# Changing a helical minibinder against phosphoribosylglycinamide formyltransferase

The target was phosphoribosylglycinamide formyltransferase from Alphaproteobacteria, an enzyme of purine synthesis, and the starting design was an 83-residue minibinder.

Target sequence: MIRLAILISGRGSNMLALADAIEDFGIDAEIAIVISNKDCDGITLAAKRGMSTKVIKRRDFDTRSNHDTAIAAAITASNAHYVFLAGYMAILSADFVEEFTGKLINIHPSLLPEFKGLDTHQRAIDAGALRHGASVHLVNAELDDGPLILQAWLDVNPSDTAEGLATRVLRLEHQLYPFVLFSLAEQHLGLSPDGAEWRVKDAALTAAPAAMRDVLAPCLCWPDDLSMQ

Starting design: MTEEQKKKYKKYMEDLKDAVKNLKNMKDPSEDRLEYYQMLMEFLGNKINNSDLPEEAKKELREEHKKFEKILKKLIEEKREAQ

Predicted starting complex, target first:
């Protein structure tokens, strides 16, 4: 049984997608705590579903480093094995990232290394990108630059708006993030300070619940295969 | 500069210019988005200062960082006045 801490700042749709997948597919994982840096709908929804929650507000601390230390302490007290960022709208300190090296996972709404940072959907449209998507990666001390775990892509339609593209990418994230969790729980995927190791690839996807497999099979990018196109 | 330093300089400059561009294009940004950009401004400032880049490269990055700081400060002030 793997234990997760999940960090959010808002609606927490990826956090809810992870929780739904654990329940619906019997993933051998549990959410040890959901932590937010502010009062938000995601915390309310997590608490209503019986999850342990904690709000650790930035304004209660003199420095961002002291705030990150308090979050790290809450994660440690929960006995979480991994930390999943799910719309956590803060930049983590280097000390925080170092403490959780190999255990800190994020999902980013672009095909990294493209479109690091915010507003990726509008930036993809403005650049005339033909493909867009989402990346799951380990977090390091650089902005959106940690080792890739897995990516999923979609075609950008000529008529896409930033809002429409964001919605389509978010639906993809809601299958991609749970599949990474499933693969981690099944030990098809190993994480360490050195990066991600996929022990099996096709077998991991074949073993996945049909709902995940049917969406992801035509559009998964494995980290090694992405460089080969 | 070494090839590693050139990549680092390009990365930080792109991040700074993207932040400035995004802020200029914002219409009525939320307090949450402004707070995120404030964190990003501090993060990039620290990366520049702590980097192994030559001082000439740091000066160029600091000029762009100053543009980031100015436009962010203006947006925060505009948000306060609208409330």
């Amino acid at each position: 049984m793997i234990r997760l801490a999940i960090l959010i700042s808002g609606r927490g749709s990826n956090m809810l997608a992870l929780a739904d997948a654990i329940e619906d597919f019997g993933i051998d994982a549990e959410i040890a705590i959901v932590i937010s840096n502010k009062d938000c709908d995601g915390i309310t929804l997590a608490a209503k579903r019986g999850m342990s929650t904690k709000v650790i507000k930035r304004r209660d601390f003199d420095t961002r480093s002291n705030h990150d230390t308090a979050i790290a302490a809450a994660i440690t007290a929960s006995n979480a094995h991994y930390v999943f960022l799910a719309g956590y709208m803060a930049i983590l300190s280097a000390d925080f990232v170092e403490e959780f090296t190999g255990k800190l996972i994020n999902i980013h709404p672009s095909l990294l290394p493209e479109f690091k940072g915010l507003d990726t959907h509008q930036r993809a449209i403005d650049a005339g990108a033909l493909r867009h998507g989402a990346s799951v990666h380990l977090v390091n001390a650089e902005l959106d630059d940690g080792p890739l775990i897995l990516q999923a892509w979609l075609d950008v339609n000529p008529s896409d708006t930033a809002e429409g593209l964001a919605t389509r990418v978010l639906r993809l994230e809601h299958q991609l993030y749970p599949f990474v969790l499933f693969s981690l729980a099944e030990q098809h995927l190993g994480l360490s300070p050195d990066g991600a190791e996929w022990r099996v690839k096709d077998a991991a996807l074949t073993a996945a619940p049909a709902a995940m497999r049917d969406v992801l099979a035509p559009c998964l990018c494995w980290p090694d295969d992405l460089s080969m196109q | 500069m070494t090839e590693e330093q050139k990549k680092k300089y390009k990365k930080y400059m792109e991040d700074l210019k993207d932040a400035v561009k995004n802020l200029k294009n914002m219409k009525d940004p939320s307090e949450d988005r402004l707070e995120y950009y404030q964190m990003l401004m501090e993060f990039l400032g620290n990366k520049i200062n702590n980097s192994d880049l030559p001082e000439e490269a740091k000066k160029e990055l600091r000029e762009e960082h100053k543009k980031f700081e100015k436009i962010l400060k203006k947006l925060i002030e505009e948000k306060r006045e609208a409330q």

All structures here, and all gains, losses or ties in binding, were computed rather than measured.

The binder lay mainly along its second helix, against a site made largely of loops. Its Y36, M39, L40 and F43 surrounded target I91, with Y36 also reaching target L118. Binder D32, R33, E42 and K47 formed salt bridges with target K38, D119, R64 and E142, respectively. From the first helix, K11 rested against target E142 and D145. Each mutant was built on and compared with the incumbent, the best design up to that point.

## 1. Y36→H

Computationally, the binder carrying Y36→H bound far less favorably than the starting design. The tyrosine had lain against target I91 and L118, and the mutant could not be placed reliably. Histidine is smaller and more polar, and probably covered these hydrophobic side chains poorly. The change was dropped.

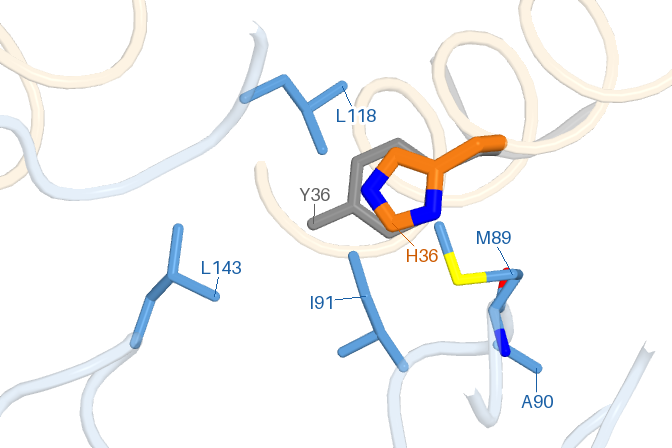
Y36→H near target M89, I91 and L118, with the old side chain in gray, the new one in orange and target residues in blue. Each close-up shows one of several predicted models, with close polar atoms joined by dashes; the text follows the consensus of the predictions, so the two can differ.

## 2. N22→A, R33→S, K47→A

The N22→A, R33→S, K47→A mutant seemed, in the model, to bind less strongly than the incumbent. Its pose was uncertain. The short replacements could not supply R33's salt bridge to target D119, or K47's salt bridge to target E142 and hydrogen bond to the A141 backbone. N22 had only grazed target R123. Losing these polar links together may have been the cost, and the starting design stayed.

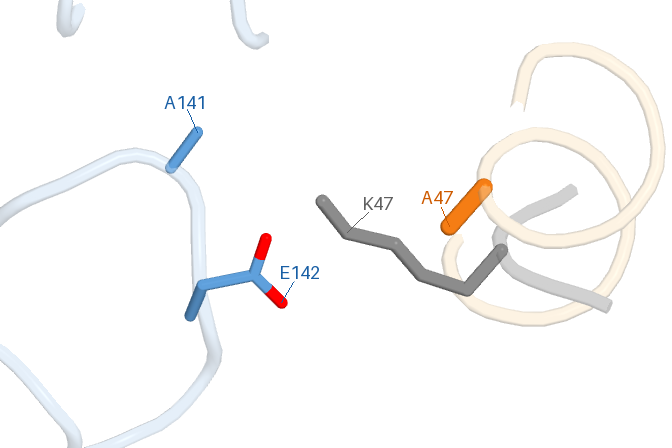
K47→A beside target A141 and E142.

## 3. Y12→F, M39→R, E42→A, F43→L

Together, Y12→F, M39→R, E42→A and F43→L were predicted to compromise affinity severely. No dependable pose emerged. Y12 had been marginal to the interface, but M39 and F43 had flanked target I91, and M39 and E42 had both met target R64. Adding a positive charge near that arginine while removing its acidic partner was a plausible cause. None of the changes was kept.

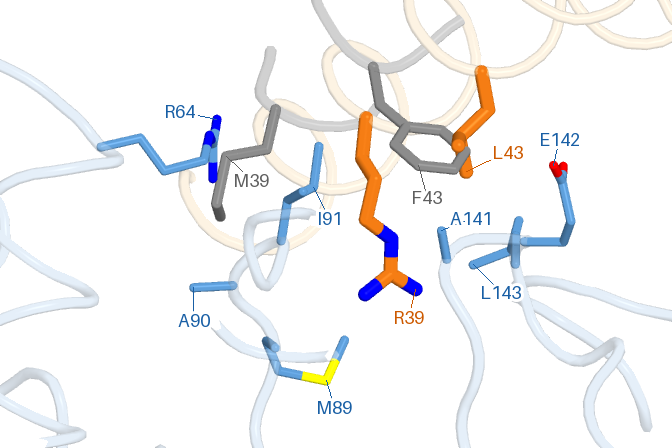
M39→R and F43→L near target R64, I91 and E142.

## 4. R33→Y

Carrying R33→Y, the binder improved on the incumbent in predicted binding. The salt bridge to target D119 gave way to a ring lying against both L118 and D119, and binder N22 gained a hydrogen bond to target R123. That salt bridge was therefore dispensable here, and the new contacts apparently more than repaid it. This mutant became the incumbent.

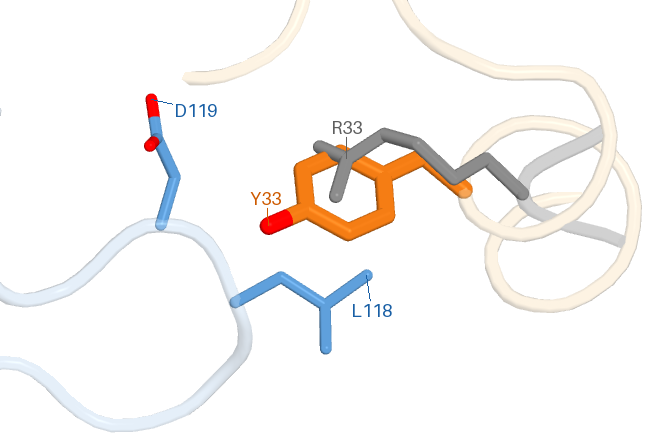
R33→Y beside target L118 and D119.

## 5. M26→F, Y36→W, F43→H, K47→L

The M26→F, Y36→W, F43→H, K47→L mutant was compared with the incumbent, and its computed binding was judged better. W36 kept the tyrosine's contacts with target M89, I91 and L118 and extended to G117 and L143, as suits a broad ring on a hydrophobic patch. H43 stayed against target I91 and hydrogen-bonded to the A141 backbone, a bond that position 47 gave up along with its salt bridge.

Binder F26, in a loop, settled against target D119, and K11 gained salt bridges to target E142 and D145. No single change could be credited, and all four were carried forward.

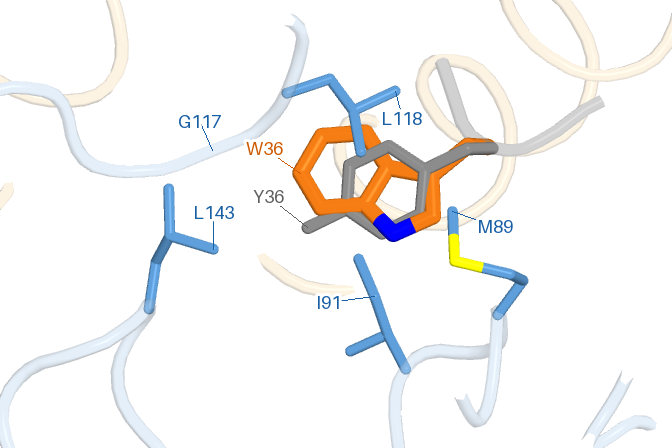
Y36→W among target M89, I91, G117, L118 and L143.

## 6. M39→L, E42→I, L47→A

In the calculations, the binder with M39→L, E42→I and L47→A bound much less favorably than the incumbent. Its placement was unresolved. L47 had made little contact, so the likelier causes were the lost salt bridge from E42 to target R64, or a branched leucine fitting poorly where M39 had met target A90 and I91. The incumbent stood.

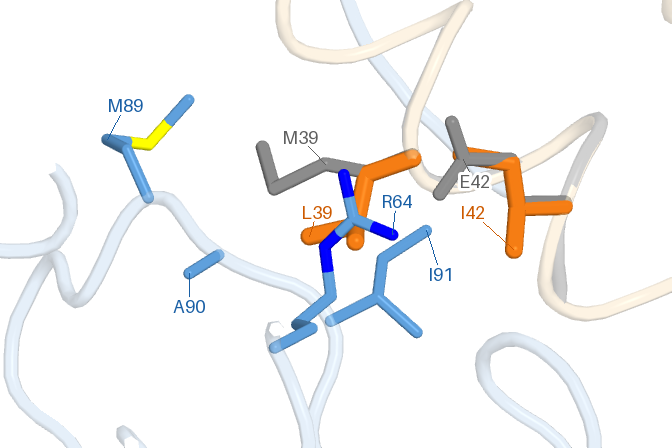
M39→L and E42→I, laid onto the earlier design's pose, near target R64, A90 and I91.

## 7. D15→P, L40→E, E42→Q

The D15→P, L40→E, E42→Q mutant appeared, by prediction, to bind far less strongly than the incumbent. It had no trustworthy pose, and each change carried a chemical risk. Proline could disrupt the first helix, glutamate put a charge where L40 had touched target I91 and L143, and glutamine lacked the charge to pair with target R64. All were discarded.

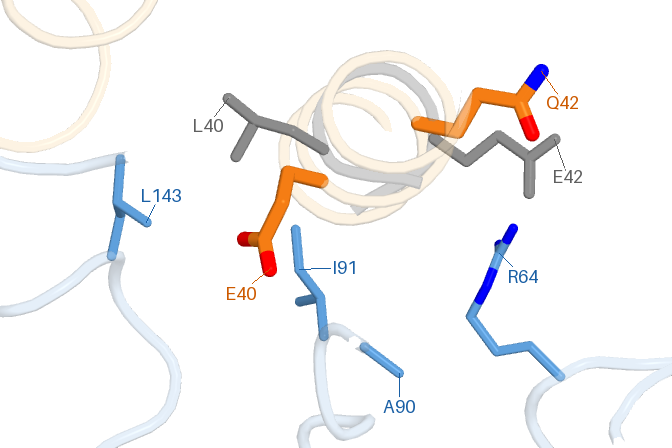
L40→E and E42→Q, laid onto the earlier design's pose, near target R64, I91 and L143.

## 8. Y12→W, Y33→E

The pair Y12→W and Y33→E was predicted to boost affinity. W12 kept contact with target E142 and added a hydrogen bond, for which its ring NH is well suited. E33 lay against target L118 as the tyrosine had, so a ring was not essential there. Meanwhile binder K11 lost its salt bridge to target E142, and binder D15 came near that like charge. The new hydrogen bond may have outweighed these costs, though it was not tested alone. Both changes joined the incumbent.

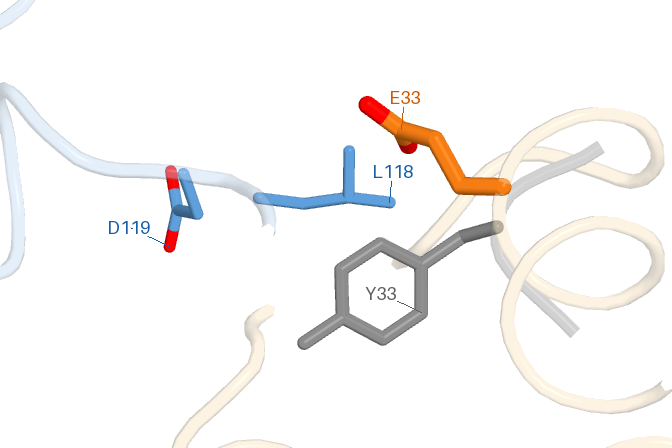
Y33→E beside target L118 and D119.

## 9. E31→D, M39→Q, F68→R

With E31→D, M39→Q and F68→R, the binder was improved in modelled binding. Q39 preserved the methionine's contacts with target A90 and I91, reached R64, and hydrogen-bonded to the I91 backbone. Glutamine is similarly long and unbranched, but its amide can satisfy exposed loop backbone. Binder D32 and H43 also gained contact with target K38 and S93, respectively.

Positions 31 and 68 made no lasting target contact, leaving Q39 the likeliest contributor, though indirect effects were possible. All three were retained.

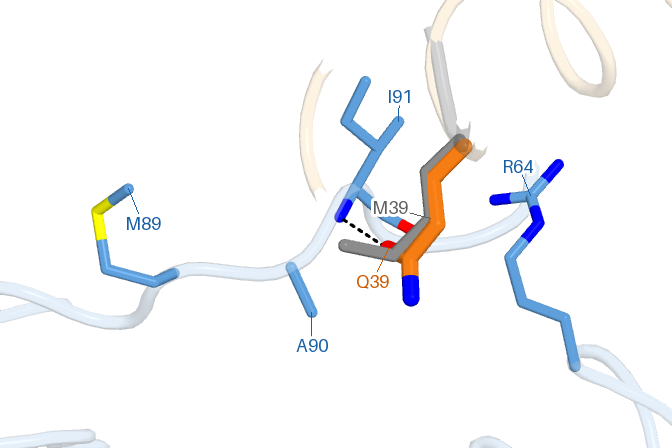
M39→Q near target R64, A90 and I91.

## 10. N25→Y, W36→M, H43→L

Set against the incumbent, the N25→Y, W36→M, H43→L mutant was judged worse in predicted binding. M36 touched target M89, A90 and L118 but lost I91, G117 and L143. L43 only skimmed the surface, without the histidine's hydrogen bonds to target R64 and the A141 backbone. Binder L40 also lost target I91, while position 25 remained peripheral. The thinner cover over the hydrophobic center probably contributed, and the mutant was set aside.

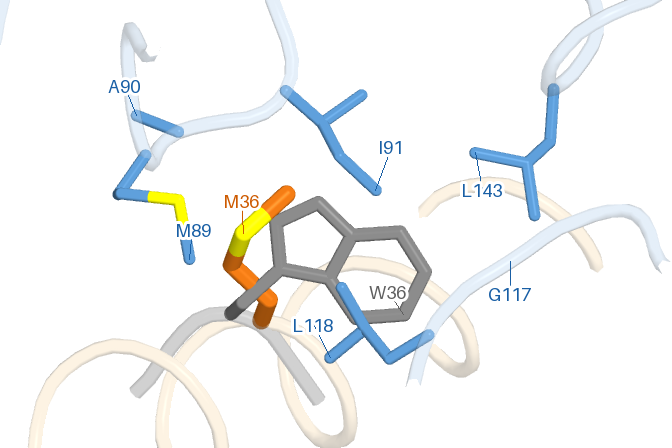
W36→M near target M89, I91, L118 and L143.

## 11. D32→R, Y37→D

Computationally, the binder carrying D32→R and Y37→D bound far less favorably than the incumbent. Neither new residue held on to the target. The charge reversal removed the salt bridge to target K38, and the aspartate lost the tyrosine's contact with target L118. Binder F26 and E33 also left L118, and E33 approached the like-charged target D119. This end of the interface seemed to have loosened, and neither change was kept.

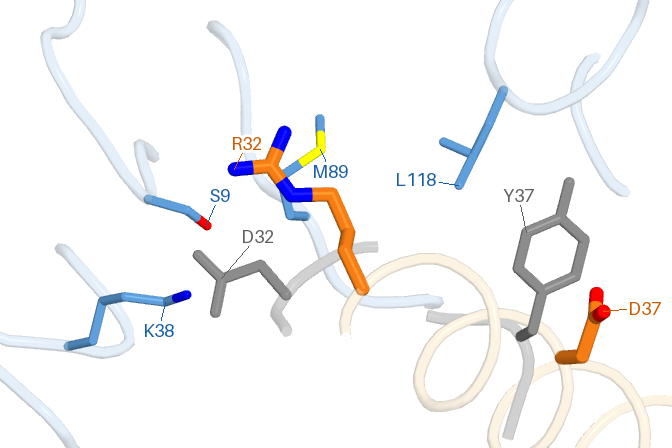
D32→R and Y37→D near target K38, M89 and L118.

## 12. N25→R, F26→E, E42→L

The N25→R, F26→E, E42→L mutant seemed to bind less strongly than the incumbent in the model. R25 formed salt bridges with target D119 and D126, though it sat close to the positive R123. E26 lost target L118 and put a negative charge beside D119, and L42 lost target R64. The new salt bridges apparently could not offset these penalties, so the incumbent remained.

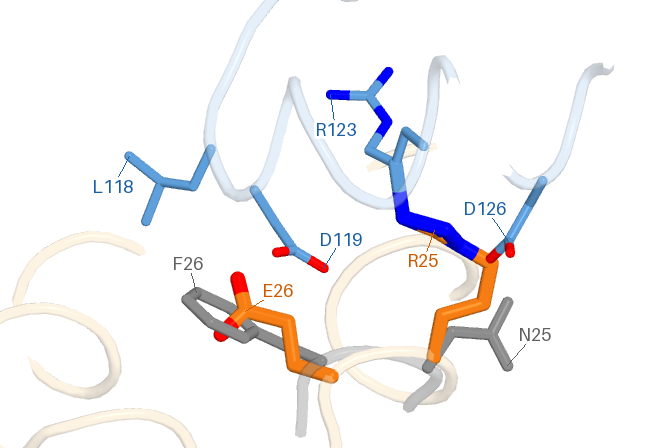
F26→E and N25→R near target L118, D119, R123 and D126.

## 13. F26→P, E33→L

Combining F26→P with E33→L was predicted to compromise affinity heavily. P26 lost the phenylalanine's contacts with target L118 and D119 and may have reshaped the binder's loop. L33 still touched target L118, so its contacts did not explain the drop. Both changes were dropped.

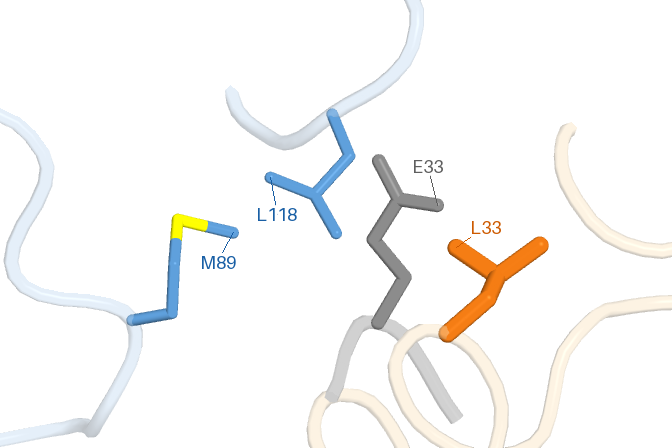
E33→L beside target M89 and L118.

## 14. Q39→A, H43→F

Carrying Q39→A and H43→F, the binder was impaired in computed binding. Both residues still touched target I91, but Q39's hydrogen bond to the I91 backbone was gone, as were H43's to target R64 and the A141 backbone. Binder K11 also lost its salt bridge to target D145. Nonpolar contact alone seemed insufficient at this pair of positions, and the incumbent was kept.

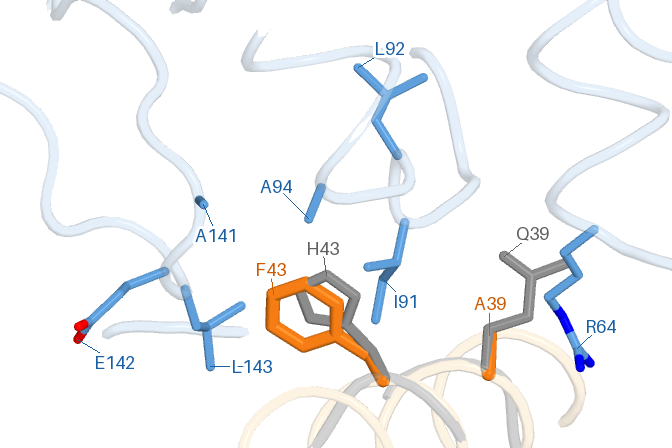
H43→F and Q39→A near target R64, I91, A141 and E142.

## 15. E33→L, E42→D

The E33→L, E42→D mutant was weighed against the incumbent, and its predicted binding was judged far worse. D42 kept the charge but lost the salt bridge to target R64, probably because it was too short. L33 only brushed target L118, binder F26 lost that residue, and binder W36 lost target G117. E33→L had now appeared in two large declines, though never alone. The mutant was not carried forward.

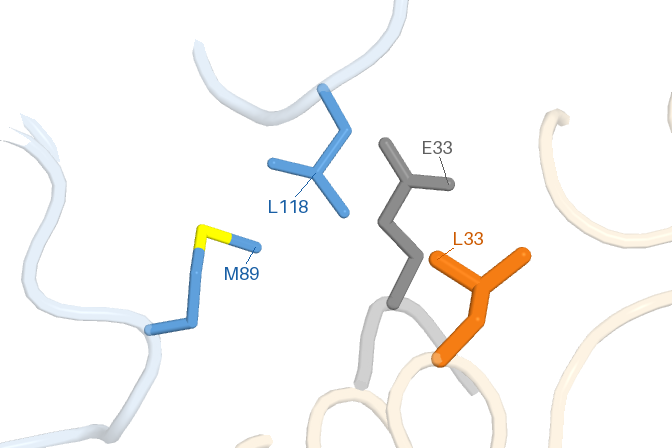
E33→L near target M89 and L118.

## 16. L40→V, H43→Y

In the calculations, the binder with L40→V and H43→Y bound less favorably than the incumbent. V40 touched target I91 and L143. Y43 kept the hydrogen bond to the target A141 backbone and spread to A94 and L143, but lost R64. Binder W36 also lost target L143, and binder K11 traded its salt bridge to target D145 for a hydrogen bond to the L143 backbone. These losses may have outweighed the added contacts, and the incumbent stayed.

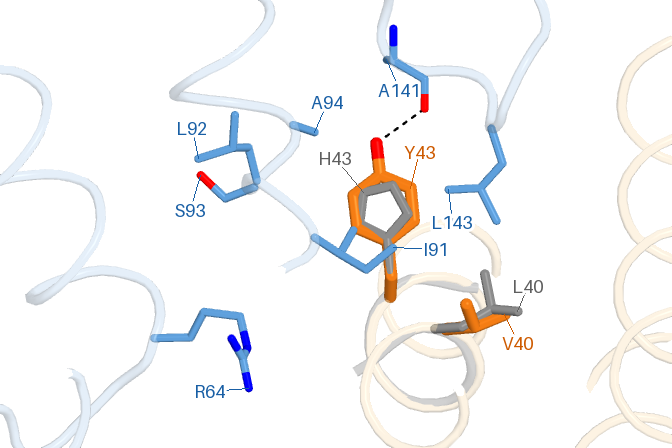
H43→Y and L40→V near target R64, I91, A94, A141 and L143.

## The final design and the target's preferences

The best design was mutant 9, predicted to bind far better than the start, with a confidently modelled interface. It differed from the start by Y12→W, M26→F, E31→D, R33→E, Y36→W, M39→Q, F43→H, K47→L and F68→R.

Final design: MTEEQKKKYKKWMEDLKDAVKNLKNFKDPSDDELEWYQQLMEHLGNLINNSDLPEEAKKELREEHKKREKILKKLIEEKREAQ

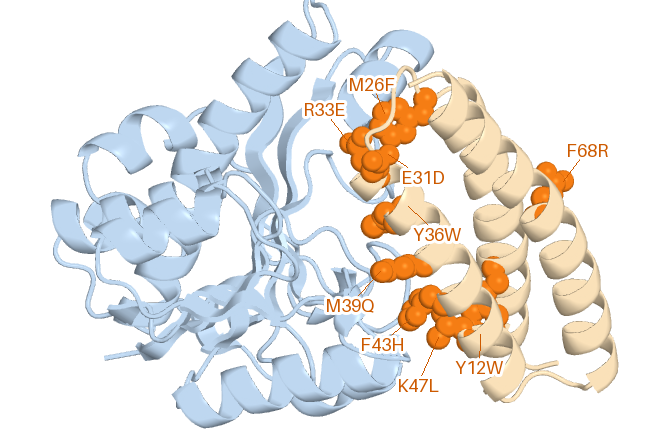
The whole final complex, with the target in pale blue, the binder in pale orange and the side chains that differ from the start as orange spheres.

The predictions favored a large aromatic at binder position 36, ideally tryptophan, spanning target M89, I91, L118 and L143. Around it they favored hydrophobic support, with L40 against target I91 and F26 and Y37 against target L118. At binder positions 39 and 43 they favored glutamine and histidine, which both covered target I91 and hydrogen-bonded to loop backbone, with the histidine also reaching target R64.

At the edges, the favored designs paired binder D32 with target K38 and binder E42 with target R64, and set K11 and W12 against target E142. Every mutant that replaced E42 fared worse, even with aspartate, although each carried other changes too. The starting salt bridges from binder positions 33 and 47 were expendable.

The predictions disfavored histidine at binder position 36 most clearly, since it was tested alone. With less certainty, they argued against acids at 26, 37 or 40, arginine at 32 or 39, leucine at 33, proline at 15 or 26, and giving up the hydrogen bonds at 39 and 43.